Mutating a nanobody against a bacterial glyoxalase family protein

The target is a bacterial glyoxalase/bleomycin resistance/extradiol dioxygenase family protein: MEKLKPYLMFNGDCEEAVNFYKTCFNGEIAILRRYGDSPMEVPETQKNKILHVELQFWGGSILASDQMDSAESSKTANSSIQLSLGFEDPLKMEKTFNCLKQDGQVTMELKEQFWGEKFGMLTDKFGIKWMFNCPKKESA

The starting nanobody, numbered sequentially along its chain: QVQLVESGGGLVQVGGSLRLSCVVSGSDFAYDIIGWYRQAPGKRREMVADIWLFNMTKYAGSVKGRFTISRDNAKKTSYLQMNNVKPEDTGVYYCRLWNGKDYWGQGTQVTVSS

The predicted pose of the binder on its target:
Amino acid sequence: MEKLKPYLMFNGDCEEAVNFYKTCFNGEIAILRRYGDSPMEVPETQKNKILHVELQFWGGSILASDQMDSAESSKTANSSIQLSLGFEDPLKMEKTFNCLKQDGQVTMELKEQFWGEKFGMLTDKFGIKWMFNCPKKESA
Amino acid sequence: QVQLVESGGGLVQVGGSLRLSCVVSGSDFAYDIIGWYRQAPGKRREMVADIWLFNMTKYAGSVKGRFTISRDNAKKTSYLQMNNVKPEDTGVYYCRLWNGKDYWGQGTQVTVSS
Repeated sequence: MEKLKPYLMFNGDCEEAVNFYKTCFNGEIAILRRYGDSPMEVPETQKNKILHVELQFWGGSILASDQMDSAESSKTANSSIQLSLGFEDPLKMEKTFNCLKQDGQVTMELKEQFWGEKFGMLTDKFGIKWMFNCPKKESA
Repeated sequence: QVQLVESGGGLVQVGGSLRLSCVVSGSDFAYDIIGWYRQAPGKRREMVADIWLFNMTKYAGSVKGRFTISRDNAKKTSYLQMNNVKPEDTGVYYCRLWNGKDYWGQGTQVTVSS
């Protein structure tokens, strides 16, 4: 079965970021593997960094890790990619938005649009870009 | 029930090449560490190469520049390309998968003849 799961790369703050998301989404860390627990020999400074983590929430998952060898590249969120969170409950959406915006930047205020959908956007303190929508259900 | 099956071992002349394969079943594979280890007669099992997410790799100093580890996630298979082999490369080569627990294959013999 083909599945799409976001894989987020961090430069040493993966655990902080994933715990932040766990709190904001009321999620659960299903898998957490550190470089130091693996068979790889790594410098002492890297042993506590995250080799692989899976955060589960709302029936979905986010995967993440810390880049161990920074000689190749730094990983940051790309402005062409944003993660969209869809809600049925506007109060849950507002609570989640207010949590994720902490020490981040609101790029579009969370408000009702002319088409009836409540929508907002932000970049969180780890550089991940989020969209929030709560579409209005139509009566058949 | 993670299972690892190595193949491709055999006799090779000094300076020659050989490709080992490790087929994995019962694991997600894509997010696991895959490694190749070897054990020469009378010596401890030693790491040869590791590969993990995004084809990041690490090599033992003794094989760097001569061996290349790779993976094919669609086939759940890891390869060890051994080039310019030396007598000290003789040994049993084991595939290792780590997903929080260790899993080992049964090994494949590589013999380098001088």

All structures and binding outcomes here are computed predictions, not measurements.

The first mutant, W52F+M56I+N99D, is predicted to be advantageous over the starting design and becomes the incumbent. In CDR2, the smaller F52 keeps tryptophan's contact with target M40 but gives up target M68, which I56 picks up in place of target D69. That hydrophobic pairing may help, though no mutation is tested alone. In CDR3, D99 retains the backbone hydrogen bond to target R33.

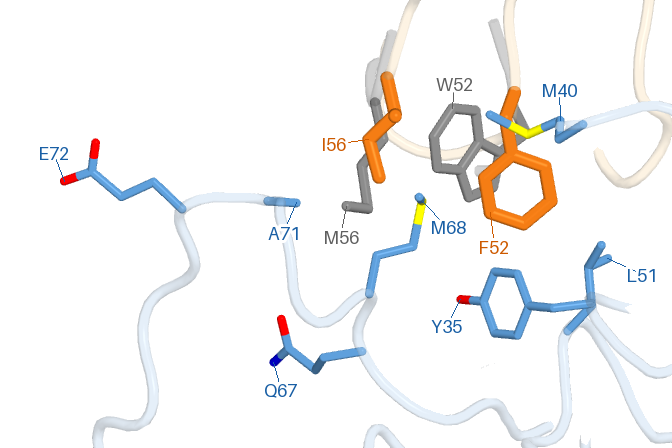
W52F and M56I near target M40 and M68, with old side chains gray, new ones orange and target residues blue. Each close-up shows one of several predicted models, with close polar atoms joined by dashes; the text follows the consensus of the predictions, so the two can differ.

F54L+K58Y+W98P is predicted to be severely damaging and is dropped. In the incumbent, F54 rests on target Y7 and M9, K58 grazes target E41, and W98 covers target R33, D37, S38 and P39. The mutant has no reliable pose. Proline cannot replace a broad indole ring and also restricts the backbone, making W98P a plausible cause.

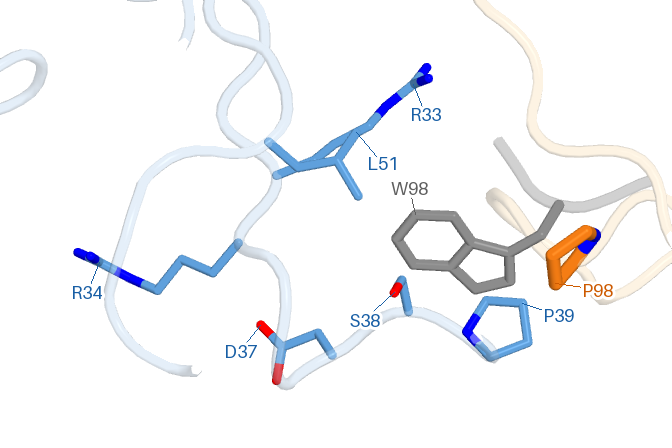
W98P, overlaid on the earlier pose, near target R33, D37, S38 and P39.

Y31W+L53A+G100I is also predicted to be highly damaging, so the incumbent stays. Y31 in CDR1 normally sits against the target's strand residues Y7, H52 and L63, binder L53 shares that Y7, and G100 skims target R33. Added bulk at 31 or 100, or lost packing at 53, could explain why the mutant cannot be placed with confidence.

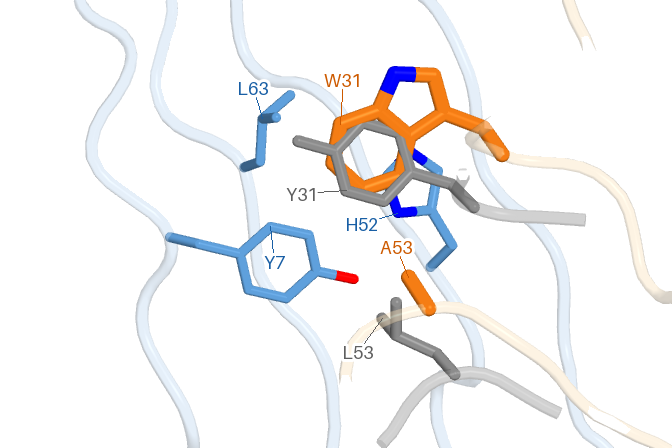
Y31W and L53A beside target Y7, H52 and L63.

For Y31L+F52H, the prediction is again strongly damaging, and neither mutation is kept. Leucine removes the aromatic ring facing the target's strands, while histidine puts a more polar ring where F52 meets target M40. Either could weaken packing, but there is no dependable model of the new contacts.

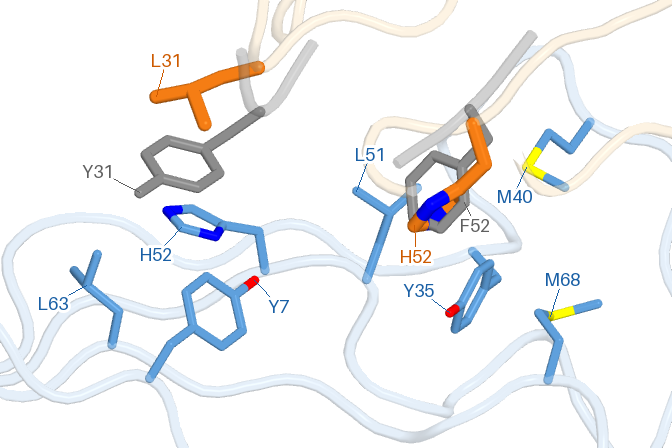
Y31L and F52H with target Y7, M40, H52 and L63.

K58R+D99Y is predicted to be very damaging and is discarded. The old contacts do not readily explain the loss of a clear pose: K58 hardly reaches target E41, arginine preserves its charge, and D99 makes a backbone hydrogen bond to target R33. Tyrosine may be too bulky there.

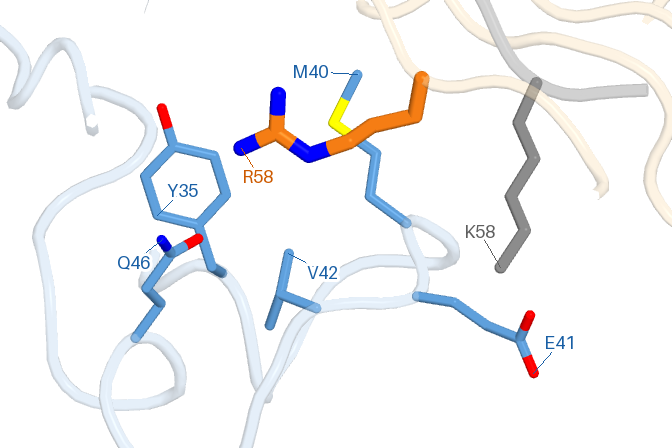
K58R near target M40, E41 and V42.

F52M+W98H+G100D is predicted to be heavily damaging, leaving the incumbent in place. It removes the ring against target M40, shrinks the one spanning target R33 and the D37 to P39 stretch, and replaces a flexible glycine. With no trustworthy pose, lost aromatic surface is only one possible explanation.

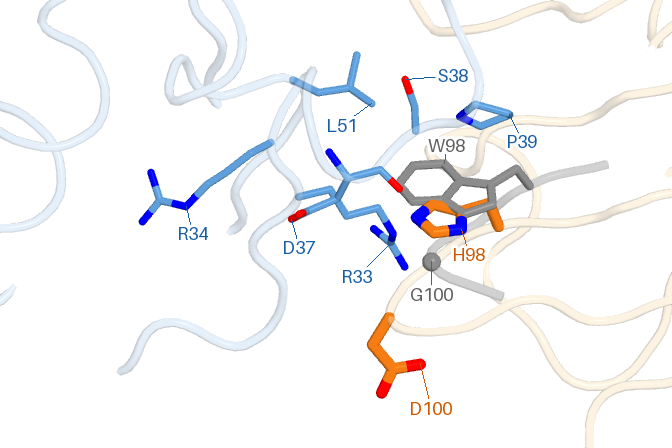
W98H and G100D near target R33, D37, S38 and P39.

L53I is predicted to be tolerated, with essentially no change, and is not carried forward. Both side chains lie against target Y7, suggesting that this CDR2 contact accepts either branching pattern in a hydrophobic residue of this size.

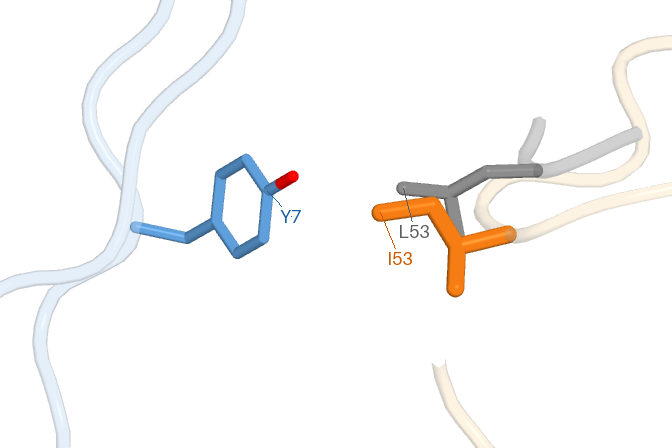
L53I beside target Y7.

I33V is likewise predicted to be tolerated, and the incumbent stands. In CDR1, I33 contacts target P39, whereas V33 also reaches target M40 and L51, and binder I56 gains target M40. The shorter side chain may let the target loop settle closer, but the extra contacts bring no clear benefit.

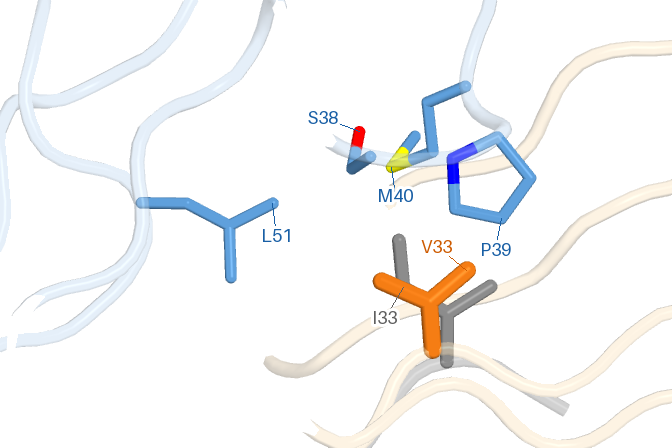
I33V with target P39, M40 and L51.

I33V+I56M+K58N is predicted to be advantageous, and all three mutations are kept. V33 again meets target P39, M40 and L51. The restored, flexible M56 extends from target M68 to Y35 and M40, and N58 turns lysine's glancing contact into a hydrogen bond with the backbone of target E41. Since I33V alone is neutral, the gain probably involves the CDR2 mutations or the combination.

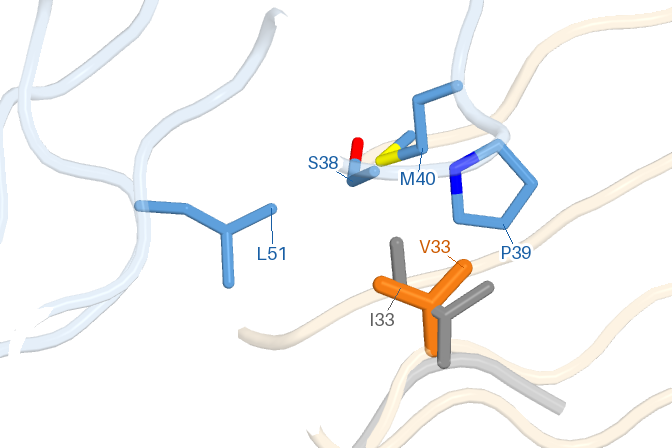
I33V among target S38, P39, M40 and L51.

Against this new incumbent, D32Y+V33S+N58D is predicted to be severely damaging and is rejected. Tyrosine cannot form D32's salt bridge with target R33, serine brings a hydroxyl to the hydrophobic patch of target P39, M40 and L51, and D58 puts a negative charge near target E41. Any of these might account for the absence of a reliable pose.

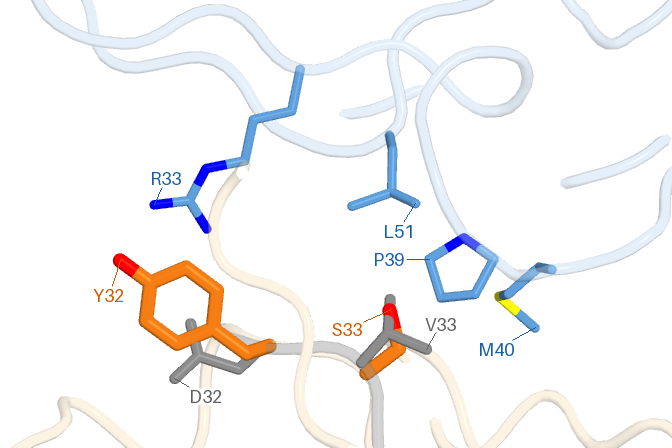
V33S and D32Y, overlaid on the earlier pose, near target R33, P39, M40 and L51.

The prediction for Y31N+D50W+F52S is strongly damaging too, so it is set aside. Small polar residues replace the rings facing target Y7, H52 and L63 and target M40 and L51, while tryptophan may crowd the spot where D50 in CDR2 touches target M40. No convincing complex emerges to separate these effects.

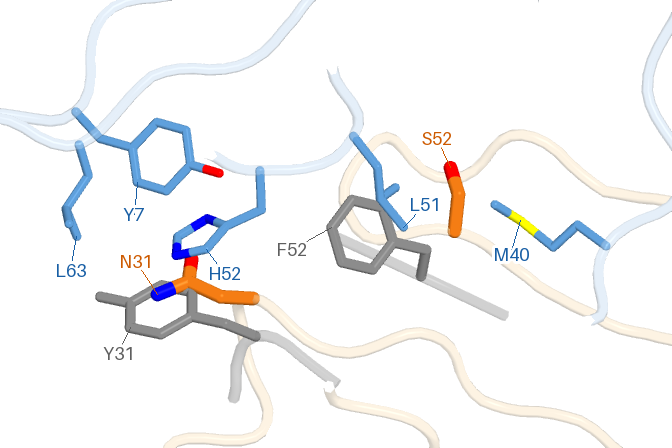
Y31N and F52S with target Y7, M40, L51, H52 and L63.

D50M+N58K+W98Q is predicted to be highly damaging and goes no further. It changes the residue against target M40, removes the asparagine bonded to target E41, and trades the indole for a smaller polar group. The pose is uncertain, but the result fits a need for W98, as do the earlier mutants that replace it.

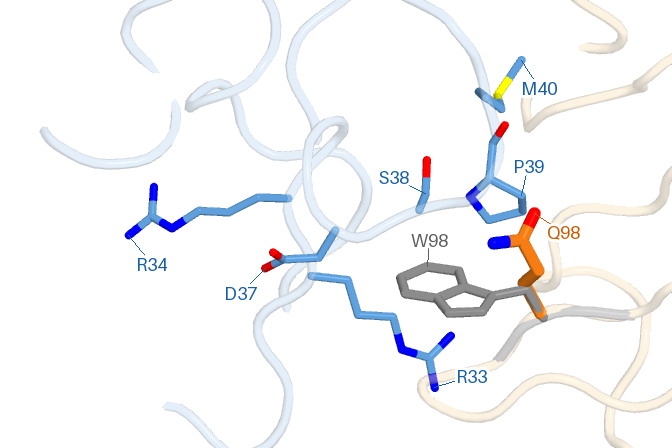
W98Q, overlaid on the earlier pose, beside target R33, D37, S38 and P39.

D50G+F52W+D99N is predicted to be damaging, though less drastically, and is not adopted. G50 keeps only a trace of the contact with target M40. W52 holds on to target M40 and exchanges target L51 for Y35 and M68, while binder M56 loses target Y35, so the larger ring may compete with its neighbor. N99 preserves the backbone bond to target R33 but lacks a complementary charge.

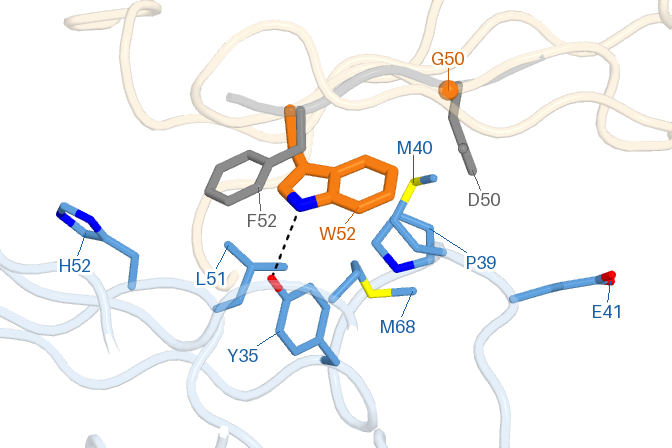
F52W and D50G near target Y35, M40, L51 and M68.

F54E is predicted to be advantageous and joins the incumbent. F54 lies on target Y7 and M9, yet E54 has no persistent target contact. Elsewhere, binder F52 gains target H52, and M56 swaps target Y35 for Q67. The contacts do not clearly explain the gain; perhaps glutamate faces solvent and lets CDR2 seat better.

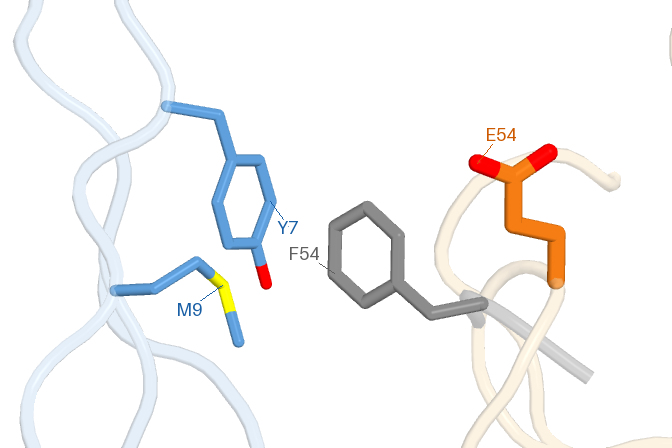
F54E beside target Y7 and M9.

I51L+T57V is predicted to be advantageous, and both mutations are retained. These CDR2 positions are peripheral: 51 only brushes target M40 before and after, and 57 shifts from skimming target M68 and S70 to M40 and M68. Binder N58 adds packing against target E41, while D50 loses it against target M40. An indirect adjustment of the loop seems likely.

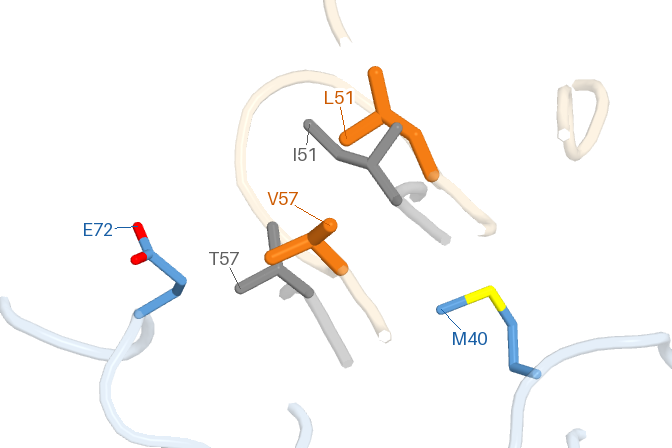
T57V and I51L near target M40 and E72.

The best design carries I33V+I51L+W52F+F54E+T57V+K58N+N99D, a combination predicted to be strongly advantageous over the start, with a confidently modelled interface: QVQLVESGGGLVQVGGSLRLSCVVSGSDFAYDVIGWYRQAPGKRREMVADLFLENMVNYAGSVKGRFTISRDNAKKTSYLQMNNVKPEDTGVYYCRLWDGKDYWGQGTQVTVSS

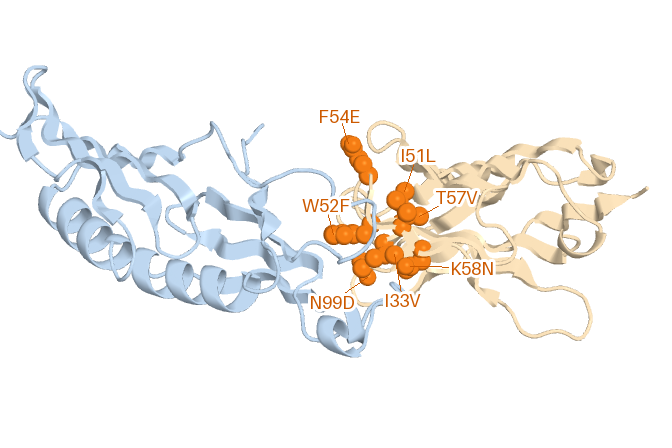
The whole final complex, with the target pale blue, the binder pale orange and side chains that differ from the start as orange spheres.

The predictions favor a binder that keeps aromatic rings at Y31, against target Y7, H52 and L63, and at W98, across target R33, D37, S38, P39 and L51. Target R33 is also held by a salt bridge from the acidic D32 and a backbone hydrogen bond from D99, while binder R96 lies against target P39.

Around these, the predictions favor moderately sized hydrophobic residues: valine or isoleucine at 33 by target P39, phenylalanine at 52 on target L51 and H52, leucine or isoleucine at 53 on target Y7, and methionine at 56 on target Q67 and M68, with L51 and V57 at the edge. A neutral amide at 58 suits the backbone of target E41, and glutamate is preferred to phenylalanine at 54 despite making less contact.

They argue against replacing Y31 or W98, removing the charge at 32, or putting small polar residues at 33 or 52. Each of those warnings comes from mutants with several mutations, so the cost at any single position remains an inference.